# Design review: a nanobody against a Halomonas Sel1 repeat family protein

The target is a Sel1 repeat family protein from Halomonas, or possibly one domain of it: MHLFNKNLNAIILTALVAVAPQASAMASEDQTRIAQDIIRTLDAYAVYKMGQYDRAFGQYLDLAEDGSVQGMLNVANMYSTGKGIEQSDGKALNWYKKAAEAGNRLAMQQVANAYRQGNGVKKDMKRAEDWERRAQAVD

The starting nanobody (VHH) is: QVQLQESGGGLVQPGGSLRLSCAASGSTVSRYSMGWYRQPPGKQREWVATIYRRGVTAYADSVKGRFAISRDNAKNTVYLQMNDLKPEDTAVYYCNADLYISNSWGQGTQVTVSS

In silico complex, binder last:
């Protein structure tokens, strides 16, 4: 399942909430930044679909460093799969943790799975269960 | 606003090398994703290479292994080292500074690969 599509929907919903209650207001810096992040994410996804994985990785890394949760998820997934960058479960987990700490449910599930399986971290079933409970509470 | 000036283009024989330079002013290159694009005769502009803010590099398949992008922050300059040049590398080469919706372009420098 493409993380890109799930986070695009979340970004759109956030933008609609911010824009709709303030329909008379001009675009705020936050609304403009959200729109820019959506455009950048779509551009990076197009690059990914063309198979230019190292380029897409660089674009997602810039997004992640700018605070984009979708960027963090995509960087983590590309580390996990070795697309566009040397495969690393440890680096993937670090990025999933950042996205999880920002409240992303999918990222929390990935962190839980990493602790459950020992992927990039020592196996720890207690922490895995804690993260899974947090993920179920997001809804 | 960043201003960009390319240099280093010219005429070269197949198999030869050139180094393009992109000198920046008005801002620092390290704040941007810096890229090279090229427009072959009668064709659309195409992406060649990018160096991202954290130093990650990416290349178009057609130039991988032959071209190298680099950045010198002290000189505020980005380079494109082009080795093993082929006739299909003939194009106007443009430098680009990308800060999401703010794109700046140079004027371009002609590279011609012909025997």
């Amino acid at each position: 399942m493409h993380l890109f599509n799930k986070n695009l929907n979340a970004i759109i919903l956030t933008a609609l909430v911010a824009v709709a209650p303030q329909a008379s207001a001009m675009a705020s810096e936050d609304q403009t930044r959200i729109a820019q992040d959506i455009i950048r994410t779509l551009d990076a996804y197009a690059v990914y679909k063309m198979g230019q994985y190292d380029r897409a990785f660089g674009q997602y890394l810039d997004l992640a460093e700018d605070g984009s949760v979708q960027g963090m998820l995509n960087v983590a997934n590309m580390y996990s799969t070795g697309k566009g960058i040397e495969q690393s479960d440890g680096k993937a987990l670090n990025w999933y943790k950042k996205a999880a700490e920002a409240g992303n449910r999918l990222a929390m599930q990935q962190v839980a799975n990493a602790y459950r399986q020992g992927n990039g971290v020592k196996k720890d079933m207690k922490r895995a269960e804690d993260w899974e409970r947090r993920a179920q509470a997001v809804d | 606003q960043v201003q960009l000036q390319e240099s280093g283009g010219g005429l070269v024989q197949p198999g030869g090398s050139l180094r393009l330079s992109c000198a920046a002013s008005g801002s620092t290159v390290s704040r941007y994703s810096m890229g090279w694009y090229r427009q072959p005769p009668g064709k659309q502009r195409e992406w060649v290479a990018t160096i991202y803010r954290r130093g990650v590099t990416a290349y178009a398949d057609s130039v991988k292994g032959r071209f190298a992008i680099s950045r010198d922050n002290a000189k505020n300059t980005v380079y494109l080292q082009m080795n093993d040049l082929k006739p299909e590398d003939t194009a106007v080469y443009y430098c680009n500074a990308d800060l999401y919706i703010s794109n700046s372009w140079g004027q371009g420098t002609q590279v011609t690969v012909s025997s």

The site under review is mostly helical. One stretch of the target presents R33, Q36, D37, I39, R40 and D43. Another runs from loop residue Q52 to D66, with acidic D54, D62, E65 and D66 among R55, F57, G58, Q59 and L61. The starting nanobody cannot be placed reliably on the target.

All structures and binding outcomes here are computed, and none has been tested experimentally. Residues are numbered sequentially along each chain, not by an antibody scheme. Each variant is compared with the baseline, the best design up to that point.

## R53G and Y100F

Combining R53G in CDR2 with Y100F in CDR3 gives a variant that ranks worse than the starting design. The binder loses a positive side chain and a tyrosine hydroxyl. Neither design has a dependable pose, so contacts cannot explain the result, and both mutations are dropped.

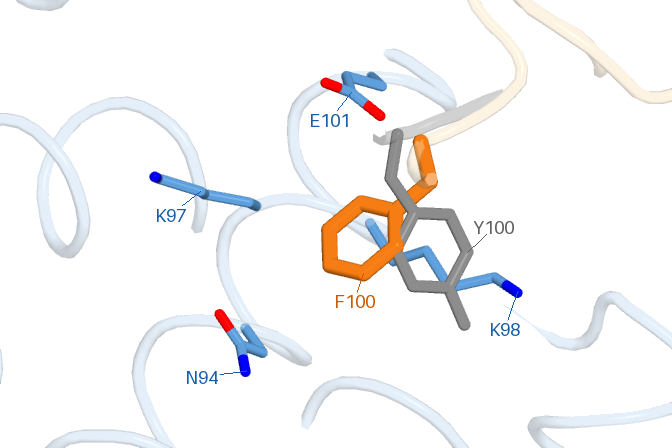
Y100F is overlaid near target N94, K97, K98 and E101, with the old side chain gray, the new one orange and target residues blue. Here and below, any dashes link polar atoms that lie close in one sampled model; the text goes by what most predictions agree on, which may be fewer bonds.

## Y52F and Y100H

The variant with Y52F in CDR2 and Y100H in CDR3 is predicted to bind worse. Both binder positions keep an aromatic ring but change their hydrogen-bonding groups. Placement remains uncertain, and the two effects cannot be separated. The starting design stays the baseline.

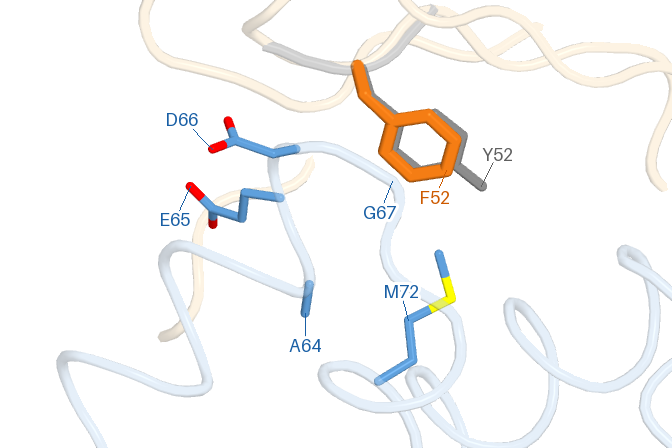
Y52F is overlaid near target A64, E65, D66, G67 and M72.

## V56K and A58D

Together, V56K and A58D in CDR2 are predicted to be harmful. They replace two small nonpolar side chains with opposite charges. No trustworthy interface emerges to show why this costs the design, and neither is kept.

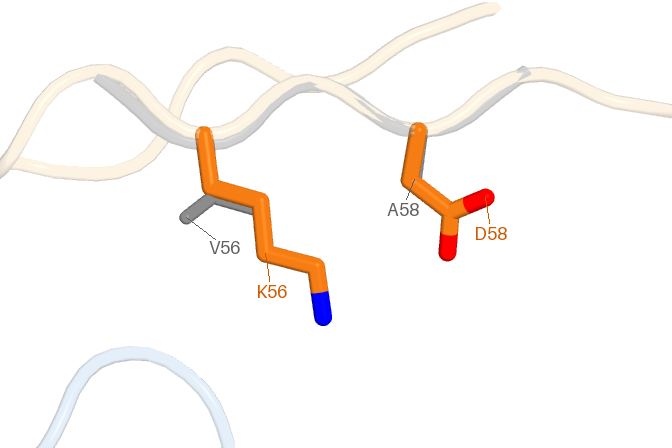
V56K and A58D are overlaid, with no target residue close enough to draw.

## Y100R

With Y100R alone in CDR3, the design ranks far better. The nanobody now has a well-defined pose, in which its R100 forms a salt bridge with target D66 and lies against target R40.

Arginine offers a long reach and a positive charge that tyrosine lacks. Pairing with the acid plausibly anchors the loop and outweighs any repulsion from target R40. This variant becomes the baseline.

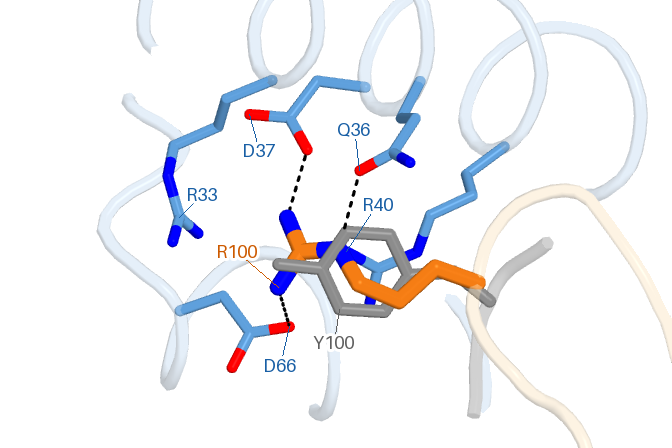
Y100R is shown with target R33, Q36, D37, R40 and D66.

## L99R

Adding L99R, next door in CDR3, is expected to make a stronger binder. Neither the leucine nor the arginine contacts the target consistently, although binder R100 gains packing against target D66. The benefit may be indirect, through the loop's shape or a general attraction to the acidic surface. L99R is carried forward with Y100R.

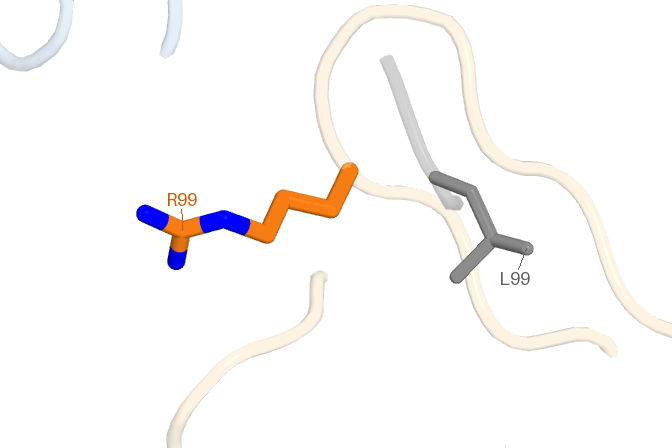
L99R is overlaid, with no target residue near enough to appear.

## R53Y and V56R

The CDR2 pair R53Y and V56R is predicted to bind far worse. In the baseline, binder R53 forms salt bridges with target D62 and D66, despite the nearby positive charge of target R40. It also packs against D62 and hydrogen-bonds to its backbone, while binder V56 rests on target F57.

The variant has no reliable pose. Tyrosine cannot replace the salt bridges, and arginine puts a charge at a nonpolar contact, so either mutation could be responsible. Both are discarded.

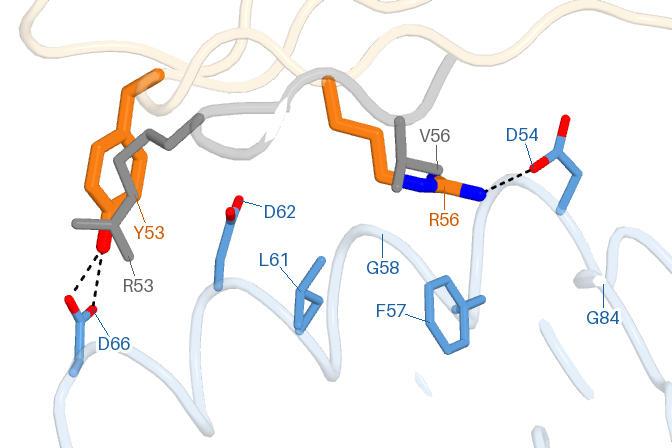
R53Y and V56R are shown with target residues including F57, L61, D62 and D66.

## Y32N

Y32N in CDR1 ranks about the same as the baseline. Neither side chain engages the target steadily, which probably explains why a much smaller residue is tolerated. Binder Y52 picks up packing against target D62 without an evident benefit, and the baseline keeps Y32.

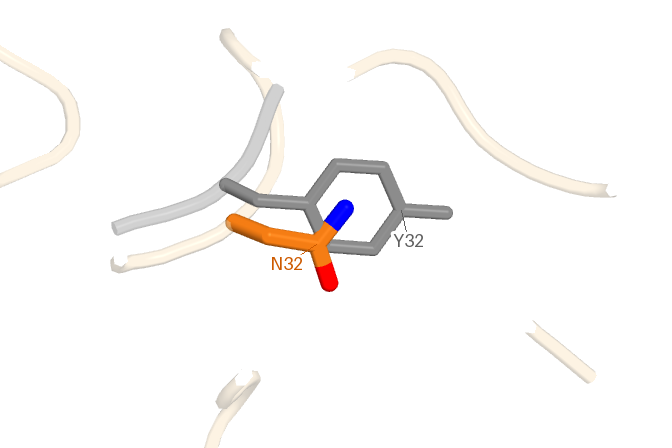
Y32N is shown without target residues, as none lies close enough.

## Y52W

Y52W in CDR2 is predicted to be very harmful. Binder Y52 hydrogen-bonds to the backbone of target R55 and lies against target G58 and Q59. Glycine has no side chain, so a ring can sit close to the helix there. Tryptophan is bulkier and lacks the hydroxyl, which may be why the variant loses its defined pose. Tyrosine stays.

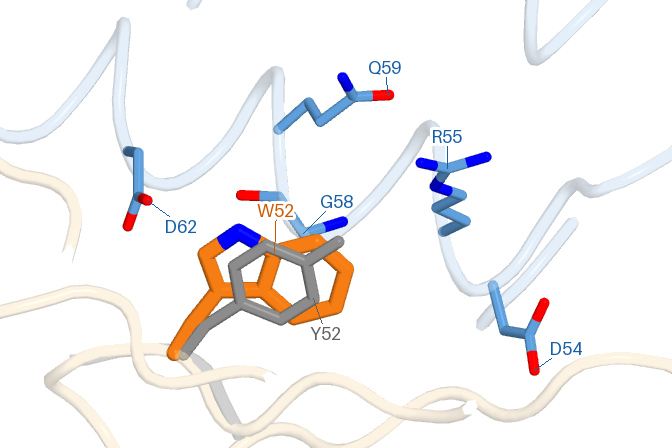
Y52W is overlaid on the baseline pose beside target D54, R55, G58, Q59 and D62.

## R53S

The R53S variant is expected to be a far weaker binder. Serine is short and neutral, so it cannot reproduce this CDR2 arginine's salt bridges to target D62 and D66, and the placement becomes uncertain. This single mutation supports the inference that binder R53 is an anchor in its own right. It is not adopted.

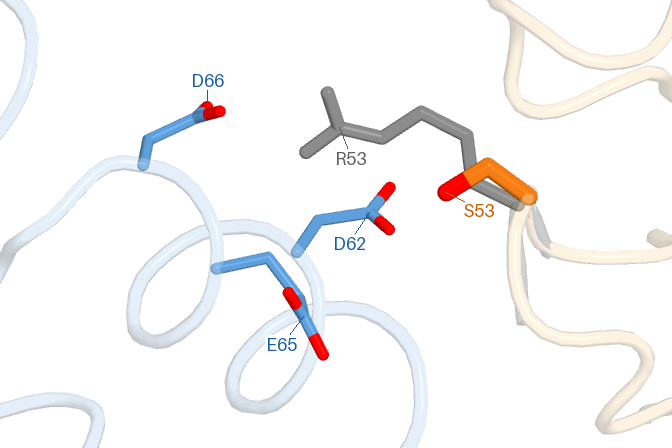
R53S is overlaid on the baseline pose beside target D62, E65 and D66.

## Y52L

With Y52L, the design ranks far worse. Leucine is hydrophobic but has neither the flat ring that covers target G58 and Q59 nor a group to hydrogen-bond with the target R55 backbone. No dependable pose remains, suggesting that nonpolar bulk is not enough here. The baseline is unchanged.

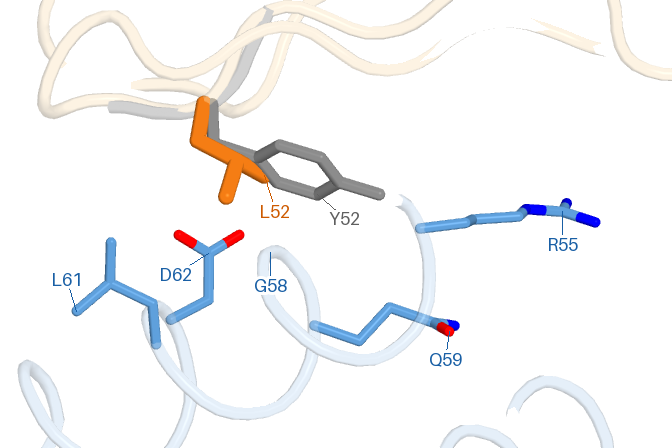
Y52L is overlaid on the baseline pose near target R55, G58, Q59, L61 and D62.

## Y52S and I101L

Pairing Y52S in CDR2 with I101L in CDR3 yields a variant predicted to bind far worse. Serine keeps a hydroxyl but lacks the ring that holds it out to the target R55 backbone. Binder I101 touches target Q36 in the baseline, and the leucine's contacts cannot be read from the uncertain pose.

The earlier results at binder position 52 make Y52S the likelier cause, though this pair does not isolate it. The variant is set aside.

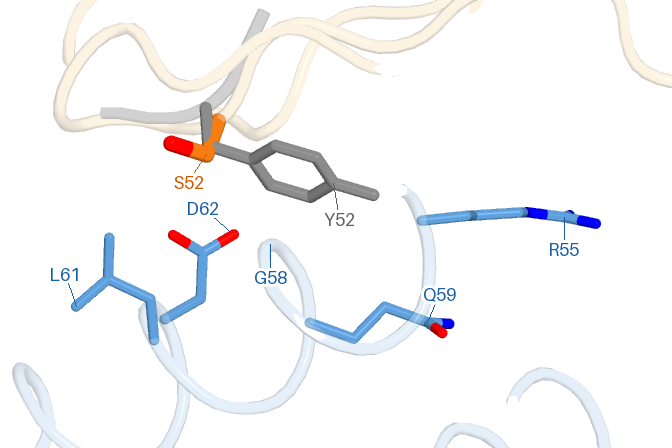
Y52S is shown with target R55, G58, Q59, L61 and D62.

## R54A and I101L

Pairing R54A in CDR2 with I101L in CDR3 yields a variant that ranks far better. Binder R54 lies against target L61 and E65 and forms a salt bridge with the latter, whereas alanine keeps only the L61 contact. Binder I101 touches only target Q36, but leucine also reaches I39 and R40. Elsewhere, binder R99 gains a salt bridge with target D66.

Leucine branches farther from the backbone and may fit this helical surface better, while the salt bridge to target E65 appears dispensable in this combination. Neither mutation is tested alone, so the credit belongs to the pair. Both enter the baseline.

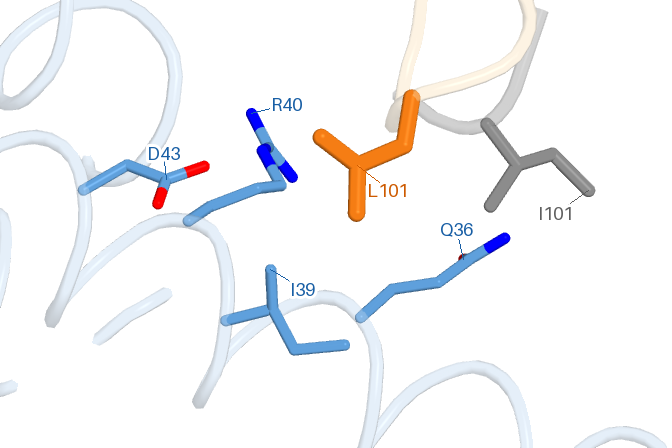
I101L is shown with target Q36, I39, R40 and D43.

## S33A

S33A in CDR1 is predicted to be strongly harmful. Binder S33 hydrogen-bonds to target D62, whereas the alanine sits against target E65 in a different pose. Only a hydroxyl is removed, which suggests that this hydrogen bond helps set the nanobody's orientation. Serine is retained.

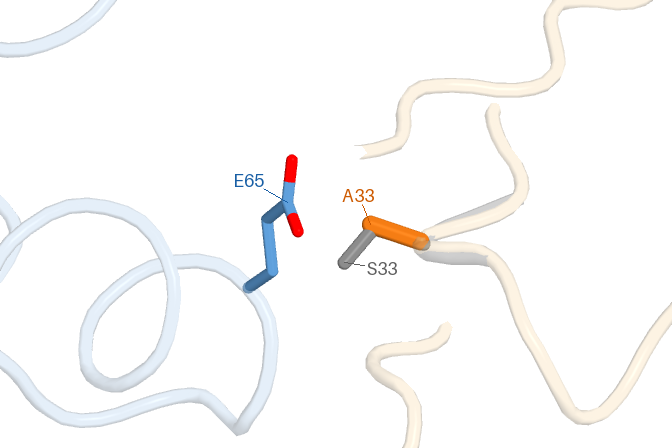
S33A is overlaid on the variant's pose beside target E65.

## Y52I and A54V

A far weaker binder is expected from Y52I with A54V, both in CDR2. Isoleucine lacks the ring and hydroxyl that meet target R55, G58 and Q59, and valine adds bulk where alanine touches target L61. The variant cannot be placed with confidence. Losing the tyrosine could account for this, leaving the effect of A54V unknown. Neither is carried forward.

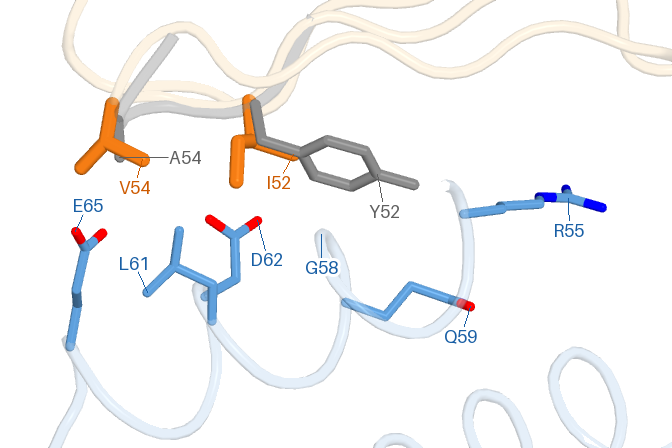
Y52I and A54V are overlaid on the baseline pose near target R55, G58, Q59, L61, D62 and E65.

## Y52L on the updated baseline

Y52L, now in a binder carrying A54 and L101, again ranks far worse. The baseline tyrosine still bonds to the target R55 backbone and covers G58 and Q59, and leucine again leaves the pose unresolved. The changes elsewhere apparently cannot compensate, so the baseline stands.

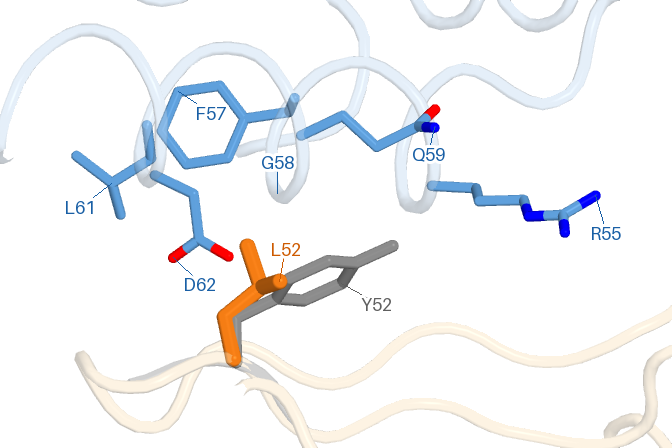
Y52L is overlaid on the baseline pose near target R55, F57, G58, Q59, L61 and D62.

## The design with R54A, L99R, Y100R and I101L

The best design overall ranks far better than the start and has a confidently predicted interface: QVQLQESGGGLVQPGGSLRLSCAASGSTVSRYSMGWYRQPPGKQREWVATIYRAGVTAYADSVKGRFAISRDNAKNTVYLQMNDLKPEDTAVYYCNADRRLSNSWGQGTQVTVSS

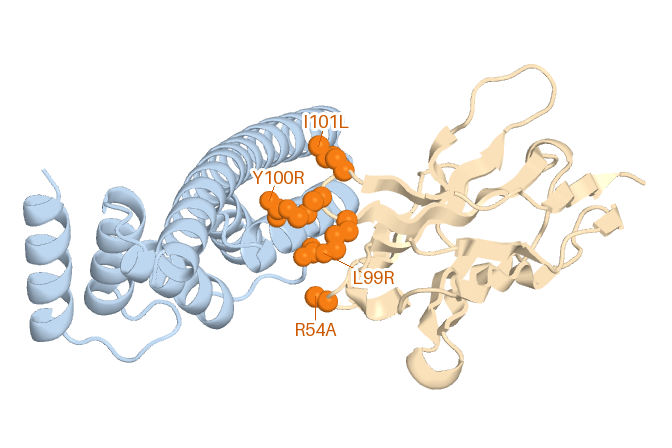
The whole complex shows the target in pale blue and the binder in pale orange, with the R54A, L99R, Y100R and I101L side chains as orange spheres.

## What this target wants from a binder

The predictions favor positive charges and hydrogen-bond donors facing target D62 and D66. Binder R53 bridges both acids, S33 hydrogen-bonds to D62, and R99 pairs with D66. Binder R100 pairs with target D37 and D66, tolerating the nearby target R33 and R40.

They also favor tyrosine at binder position 52, lying over target G58 and Q59 and bonding to the R55 backbone. A small binder A54 against target L61 is favored together with binder L101 against target Q36, I39 and R40.

Other modeled contacts are not tested individually. Binder V56 meets target F57, binder W47 and A58 meet target R55, and binder A58, the Y59 backbone and K64 engage target D54.

The predictions argue against replacing binder Y52, removing the S33 hydroxyl, or giving up the arginine at 53. Binder position 32, which makes no steady contact, appears to allow more freedom.